Shaping a minibinder against a Mariniradius PLAT domain protein

The surface our binder covers belongs to a PLAT domain-containing protein from Mariniradius, possibly one domain of a longer chain. It is mostly loops, with a few strand residues, and mixes acidic side chains with aromatic and other nonpolar ones.

The target sequence: MLVLALFSCKRPANEQLQSETEVAKEDTTAFSLDSFTEFPEEVMGCSCYFGLDSAAFAQGQYEFVSDFGETAFVSINGEITKFTRVSREEVDSVTTKSRYENLDFWLSIQLIDGRALDYEVSRMTGKMTLGNKSGKEISVDLFGVCGC

The starting binder, 67 residues long: MRRSEKERYLVEFYFYDKKNNDPRLVSERRYSFSEKEARKFRKKYGGAFRYRKSKNKFYFFKIELEV

The two are predicted to dock like this:
Amino acid sequence: MLVLALFSCKRPANEQLQSETEVAKEDTTAFSLDSFTEFPEEVMGCSCYFGLDSAAFAQGQYEFVSDFGETAFVSINGEITKFTRVSREEVDSVTTKSRYENLDFWLSIQLIDGRALDYEVSRMTGKMTLGNKSGKEISVDLFGVCGC
Amino acid sequence: MRRSEKERYLVEFYFYDKKNNDPRLVSERRYSFSEKEARKFRKKYGGAFRYRKSKNKFYFFKIELEV
């Protein structure tokens, strides 16, 4: 199923990426998943917050922030965008899968609890996929913490 | 007084071992808050947020305007 092939241009070097293979159609459904550095004010207490890896997380660069419950945020096209949880499954004692949605996008998260950093804080790793209704998807690894 | 203007605030979560006078930064996060929002945060979570692990060990938040 290759489709014209193109599943390779990942990780674009920097300005040469683009949809080099797709017919240069103005893909108005394209979107980016971006990092952000400021928490949404709706998330003041307990939170799960993650960056792409331990270095990004240590620098306060996040890909995902949630309030431990129904609400999560990621940055799409540079705008912090709110999602509501529609399902959560405990796969085992340390692994959960959750799905969040809003009108235009869905977000799938799988998290693994690596160990407690302290009584109120756990280190987490995982994977996140952001998709839209046209079938376009972006996936990233996650590293961070959940805690009060 | 009501400058609704938002400024960048740093919120730090500490574990404090009073017996050894050893505060340890556990995590931090940043917000864009107005002064009113920062006061609301401090009132609800603010300064000392104690869980009793023992007589000398507890947690607290610290919130300050970031340069």

All structures and binding effects here are computed, and only experiments could confirm them. The starting design has no reliable predicted pose, and it is our first running best.

Suppose we can only afford variants that improve predicted binding. Does R8K with F13Q qualify?

Result: It qualifies; predicted binding goes up. A definite pose appears. On the binder's first strand, K8 grazes target E38, and Q13 hydrogen bonds to the backbone of target C148, which a phenylalanine side chain cannot do. We cannot divide the credit, and both swaps carry forward.

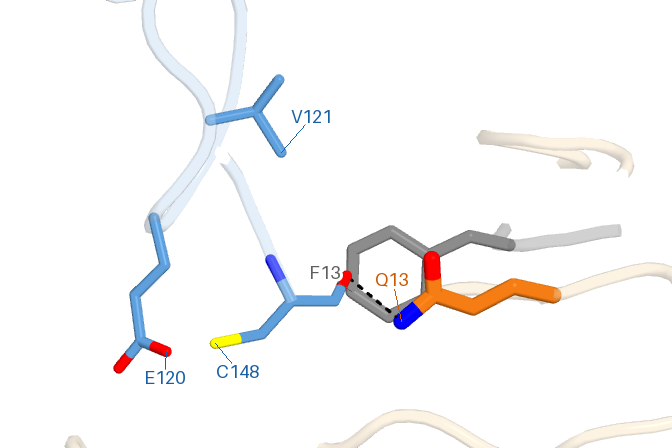
F13Q near target E120, V121 and C148, with the old side chain gray, the new one orange and target residues blue. In every panel, a dashed line is a polar contact in that particular model; the discussion ignores those that don't recur across predictions.

Is the F15N, Y31E variant a stronger predicted binder than the running best?

Result: No, far weaker, with no reliable pose. In the running best, binder F15 rests against target Y119. Binder Y31, on the second strand, lies across target F39, P40, E41 and V43 and hydrogen bonds to the V43 backbone. Small polar side chains probably cannot replace these rings, though either loss could be responsible.

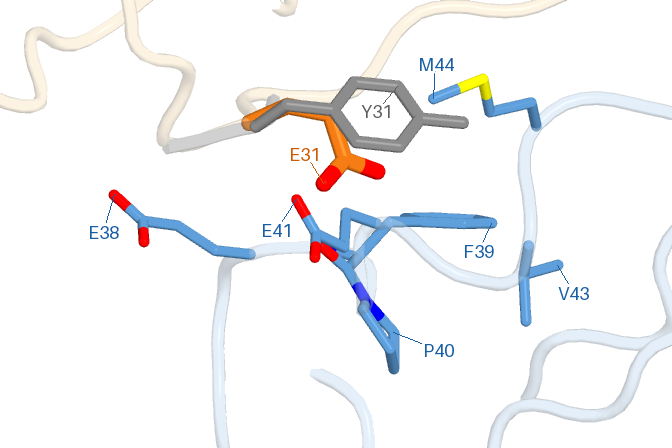
Y31E, laid onto the earlier pose, with target residues E38 through M44.

Do you think R29A, R30F and E37L together push predicted affinity up or down?

Result: Down, sharply, and the pose is lost. Binder R29 lies against target F39 and hydrogen bonds to the backbone of M44 and G45, a reach alanine lacks. Binder R30 pairs backbone to backbone with F39. Removing the binder's helix residue E37 from beside the like-charged target E41 might help, but any benefit is hidden.

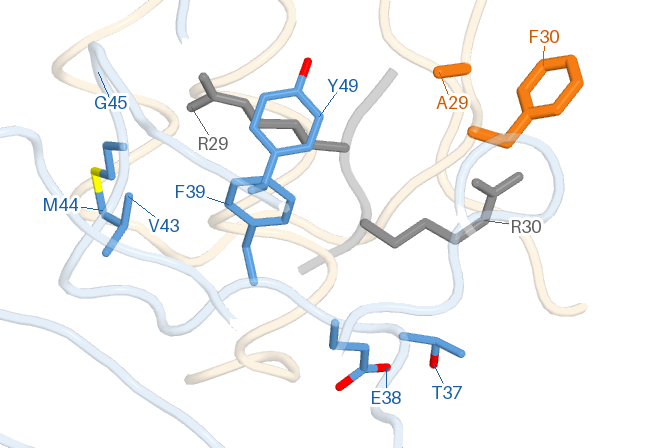
R29A and R30F, laid onto the earlier pose, near target E38, F39, M44 and G45.

If only predicted gains earn a place, does K8M qualify?

Result: It doesn't; predicted binding falls steeply, leaving no dependable pose. Methionine keeps roughly the length of lysine but drops its charge, which may matter near acidic target E38. Still, binder K8 only brushes that residue, so the contacts hardly explain so large a loss.

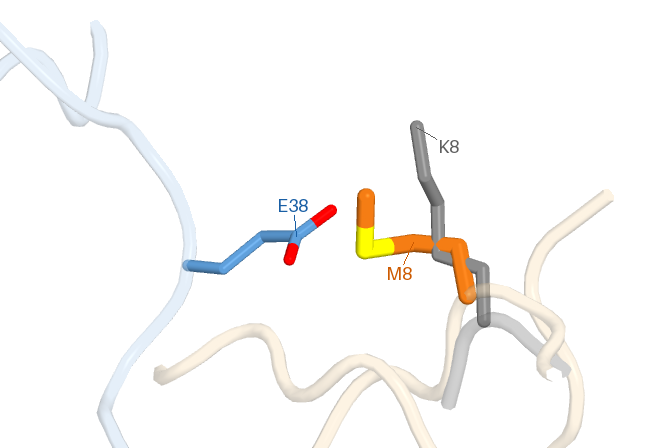
K8M beside target E38.

Is the Y59R variant predicted to bind more strongly than the running best?

Result: Yes, more strongly. On the binder's third strand, Y59 leans on target Y119 and hydrogen bonds to its backbone. Arginine trades those contacts for a salt bridge with target E120, and the charge pairing seems to be worth more. We keep R59.

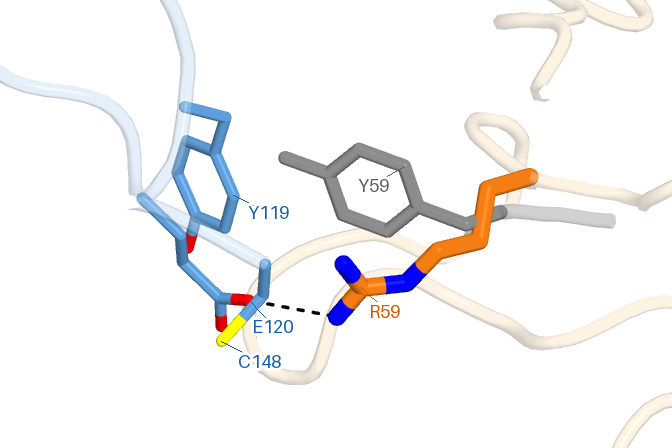
Y59R with target Y119, E120 and C148.

Which way do R24Y, R30Y and R59Y together move predicted affinity?

Result: Down, a long way, with no credible pose. The binder gives up three positive charges: R24 bridges to target D118, R30 lies against target E38, and R59 bridges to target E120. That plausibly suits an acidic surface poorly. Since Y59 supported a pose earlier, its return is unlikely to be the whole cause.

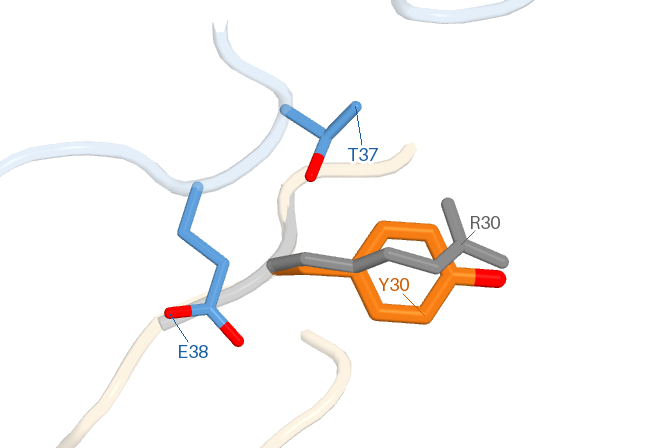
R30Y beside target T37 and E38.

Our budget covers only predicted improvements. Does F33A qualify?

Result: It doesn't; predicted binding drops drastically and the pose dissolves. Binder F33, on the second strand, presses against target E41 and M44. A methyl group cannot fill the space of a ring, so this single swap suggests that the packing here is essential.

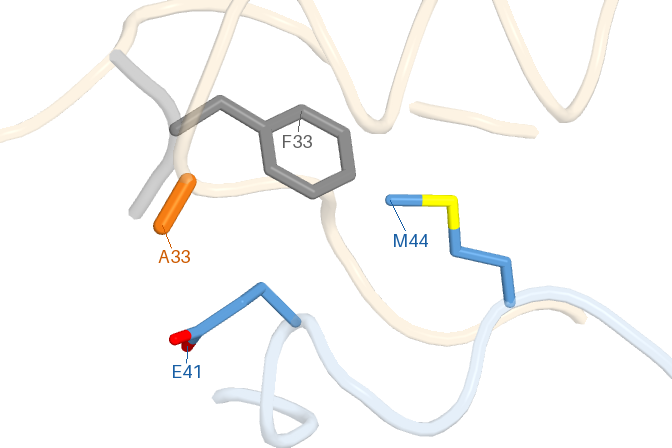
F33A, laid onto the earlier pose, with target E41 and M44.

Is the S4N, R30E variant a stronger predicted binder than the running best?

Result: No, much weaker, and without a settled pose. Binder S4 sits in a loop with no lasting target contact. Binder R30 rests on target E38, so glutamate would put two negative charges together. That makes R30E the likelier cause, although it is not tested alone.

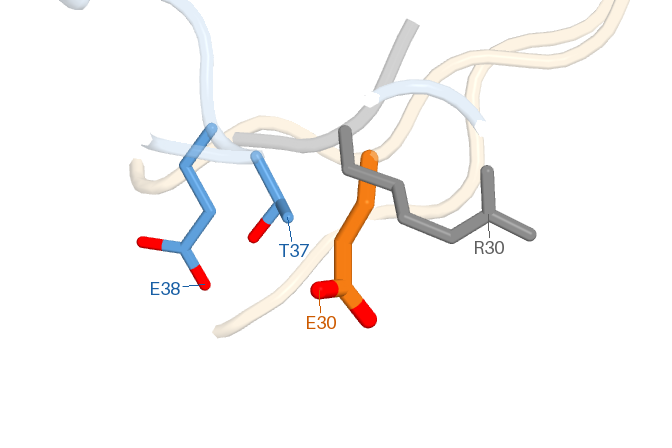
R30E, laid onto the earlier pose, beside target T37 and E38.

Would you expect V26W with F41L to raise or lower predicted affinity?

Result: It lowers it greatly, and no reliable pose remains. Binder V26 only skims target D118, while F41, on the binder's helix, packs against target M44. Tryptophan may be too bulky, or leucine may cover the methionine too poorly; the pair cannot tell us which.

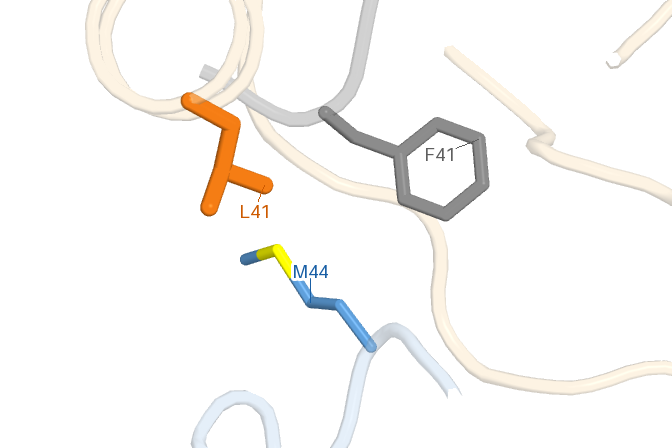
F41L, laid onto the earlier pose, with target M44.

Does Y31R qualify as a predicted improvement worth paying for?

Result: It doesn't; predicted binding collapses along with the pose. Positive charge might seem attractive near target E41, but binder Y31 offers a flat ring to the F39 to V43 stretch and a hydrogen bond to its backbone. With glutamate and arginine both faring badly here, the tyrosine's shape and hydroxyl probably matter more than charge.

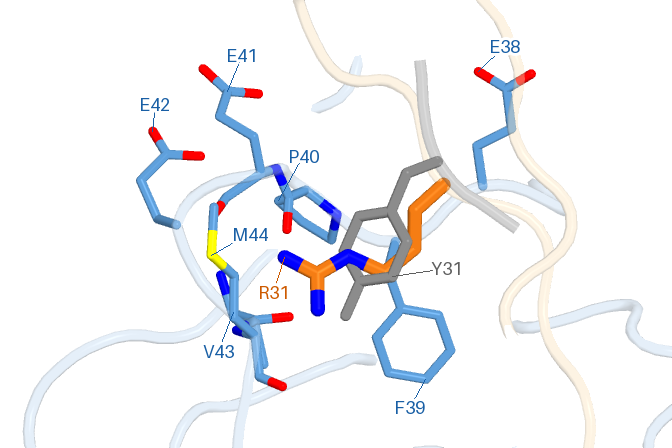
Y31R, laid onto the earlier pose, with target residues E38 through M44.

Is the R30K variant a stronger predicted binder than the running best?

Result: Yes, stronger. Like arginine, the lysine rests on target E38 and keeps the backbone pairing with target F39. The gains appear elsewhere: binder K8 forms a salt bridge with E38, binder R52 makes a backbone hydrogen bond to target E120, and binder R59 settles against target C148. Perhaps the slimmer cation lets the whole binder seat better. K30 stays.

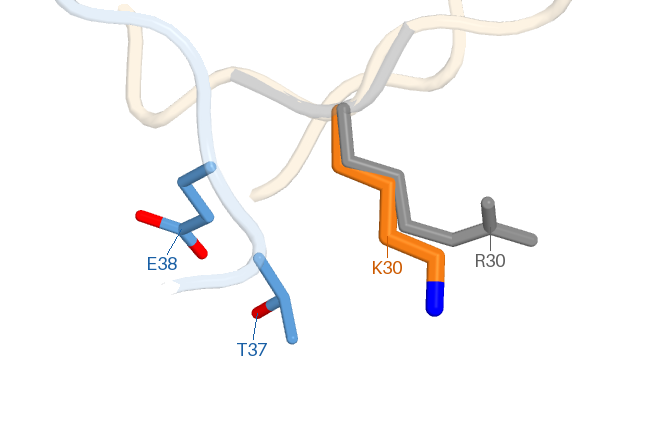
R30K beside target T37 and E38.

What is your view of F49Y with I63L: does predicted affinity go up or down?

Result: Down. Neither binder position, in a loop and the third strand respectively, steadily touches the target before or after. Yet binder R59 exchanges its salt bridge with target E120 for hydrogen bonds to the Y119 and C148 backbones. Binder R29 gains a bond to target S47, while binder Y45 and R52 lose theirs to target G45 and E120. The effect seems indirect, perhaps through the binder's own packing.

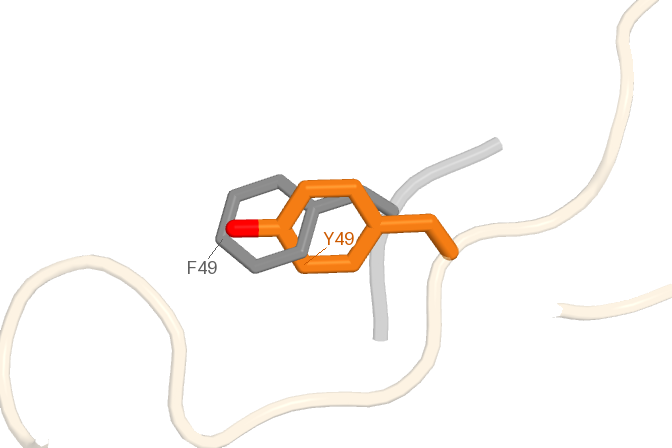
F49Y, with no target residue close enough to be drawn.

With funds only for predicted gains, does Y45L qualify?

Result: It doesn't; predicted binding goes down. From the helix, binder Y45 covers target M44 and G45 and hydrogen bonds to the G45 backbone. Leucine, shorter and lacking a hydroxyl, scarcely reaches M44. Binder K44 moves against that methionine, but binder F33 loses it, Y31 loses target V43, and R52 loses its bond to target E120. The tyrosine appears to steady its neighbors too.

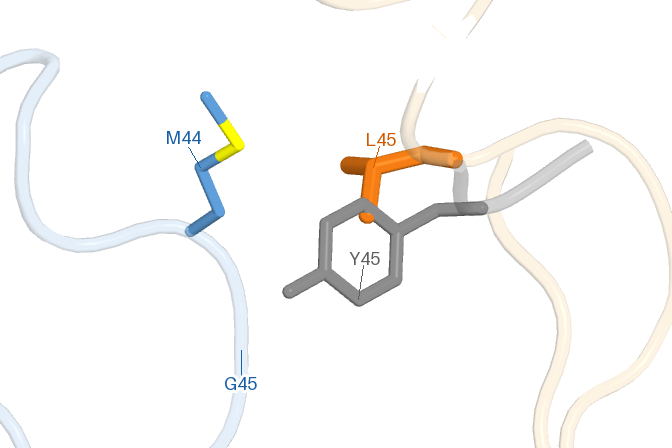
Y45L with target M44 and G45.

Is the E37D, K57H variant predicted to be stronger than the running best?

Result: No, weaker. Aspartate at binder position 37 keeps the like charge near target E41 while losing the glutamate's packing against it. On the third strand, histidine loses the contact binder K57 makes with target Y119. Binder Y45's bond to target G45 also goes. Either shortened side chain could be at fault.

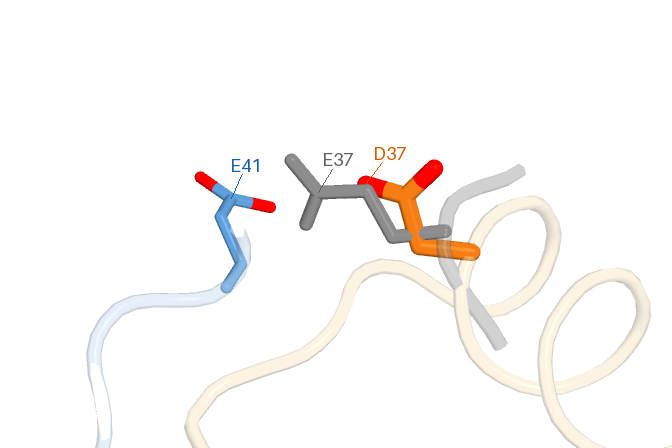
E37D beside target E41.

Do E28K, E37S and K53G together send predicted affinity up or down?

Result: Up. Binder S37 hydrogen bonds to target E41, replacing a like-charge encounter. Binder position 28 only grazes target Y62 with either side chain, and loop position 53 has no steady contact before or after. The serine offers the clearest explanation, but K28 also removes a negative charge, and nothing isolates either. All three carry forward.

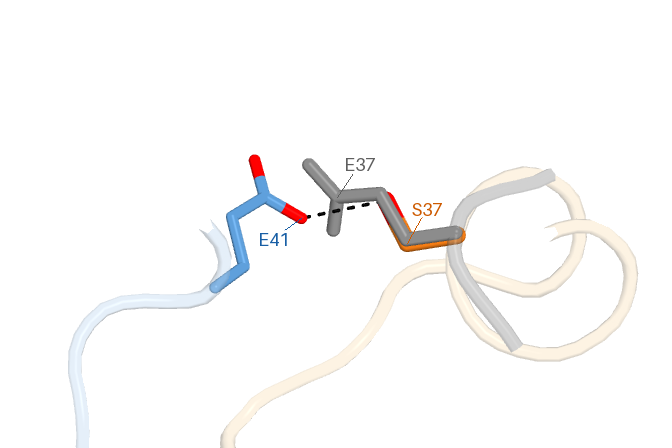
E37S beside target E41.

We pay only for better predicted binding. Does R3K with S37T qualify?

Result: It doesn't; predicted binding is flat. Binder loop position 3 makes no steady target contact either way. Threonine keeps the hydroxyl and its hydrogen bond to target E41, adding some packing without apparent benefit. The running best retains R3 and S37.

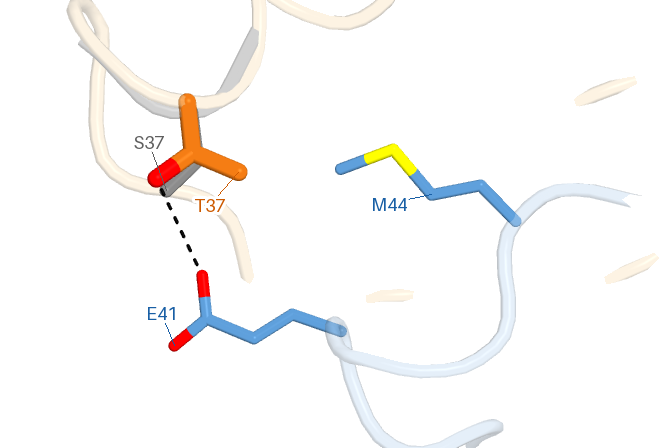
S37T with target E41 and M44.

Is the K8D variant a stronger predicted binder than the running best?

Result: No, weaker. Binder K8 packs against target E38 and forms a salt bridge with it, whereas aspartate brings a like charge. Binder S32 loses its hydrogen bond to E38, and binder Y45 its bond to target G45. Together with K8M, this suggests a preference for lysine here, though the contacts don't explain why methionine, in an earlier design, cost more.

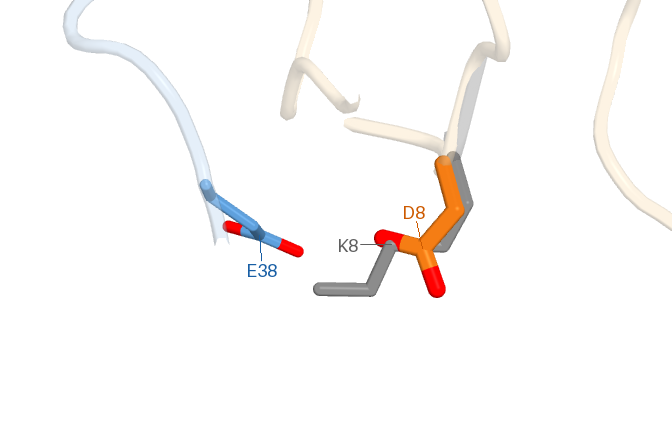
K8D beside target E38.

Would you say S54D pushes predicted affinity up or down?

Result: Down. Binder S54, in a loop, has no steady target contact. Aspartate just brushes target Y119, and nearby binder R52 loses its backbone hydrogen bond to target E120. An added acid may be unwelcome near the target's D118 and E120, or it may reshape the loop.

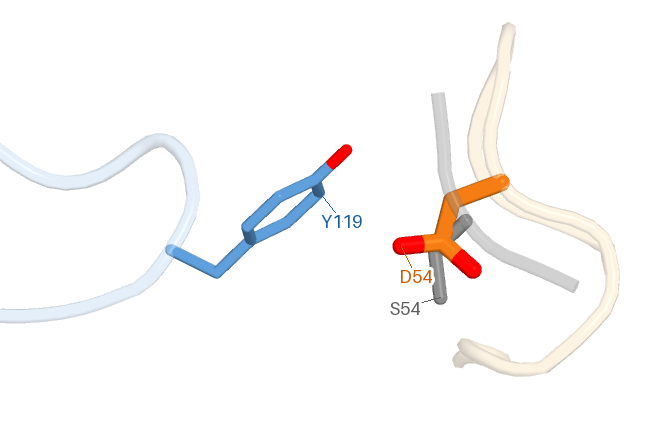
S54D near target Y119.

On the same budget, does F15L with S37T qualify as a predicted gain?

Result: It doesn't; predicted binding goes down. Binder T37 preserves the bond to target E41, but L15 gives up the phenylalanine's packing on target Y119 and only grazes D118. The bonds from binder Y45 to target G45 and from binder R52 to target E120 also vanish. Since S37T was part of a neutral variant, the missing ring is the likelier cause.

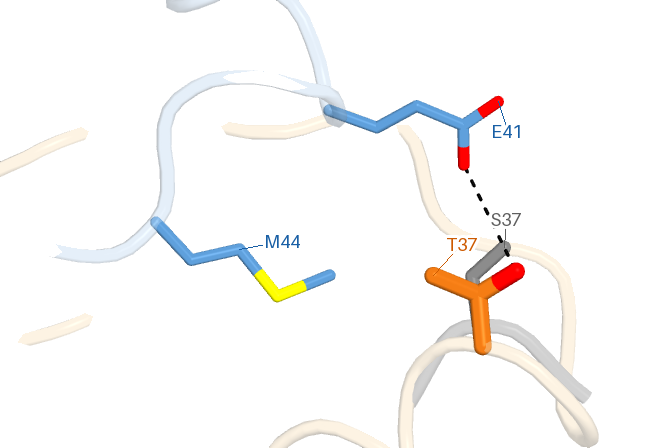
S37T with target E41 and M44.

The best design overall is the E28K, E37S, K53G variant, which also inherits R8K, F13Q, Y59R and R30K. It has a confidently modelled interface and is predicted to bind far better than the start.

Its sequence: MRRSEKEKYLVEQYFYDKKNNDPRLVSKRKYSFSEKSARKFRKKYGGAFRYRGSKNKFRFFKIELEV

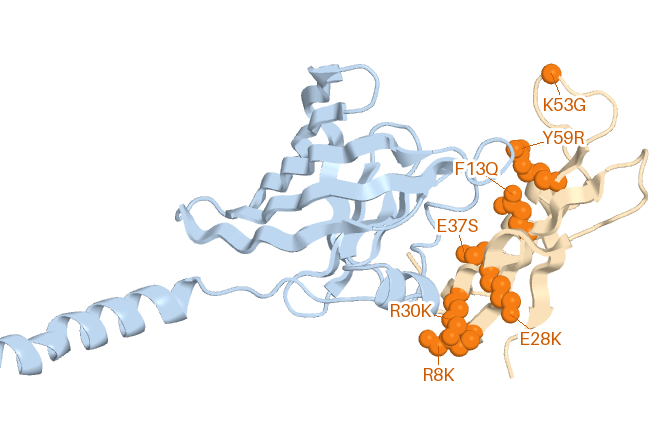
The whole final complex, with the target pale blue, the binder pale orange and side chains that differ from the start as orange spheres.

So what does this target want? Along its F39 to G45 loop, the predictions favor aromatic side chains: binder Y31, F33 and Y45, each supported by a single swap, and probably F41. The tyrosines also hydrogen bond to the target backbone, as does binder R29. At target Y119, they favor binder F15, with Y51 and K57 packing there too, while binder Q13 bonds to the backbone of target C148.

Around those contacts, the predictions favor partners for the target's acids: binder K8 and K30 at E38, R24 at D118 and R59 at E120. Hydroxyls also serve, with binder S32 at target E38 and serine or threonine at binder position 37 facing target E41. They disfavor shrinking the interface rings, replacing binder Y31 with a charged residue, and placing acids near the target's own. Even conservative swaps away from the interface can cost predicted binding.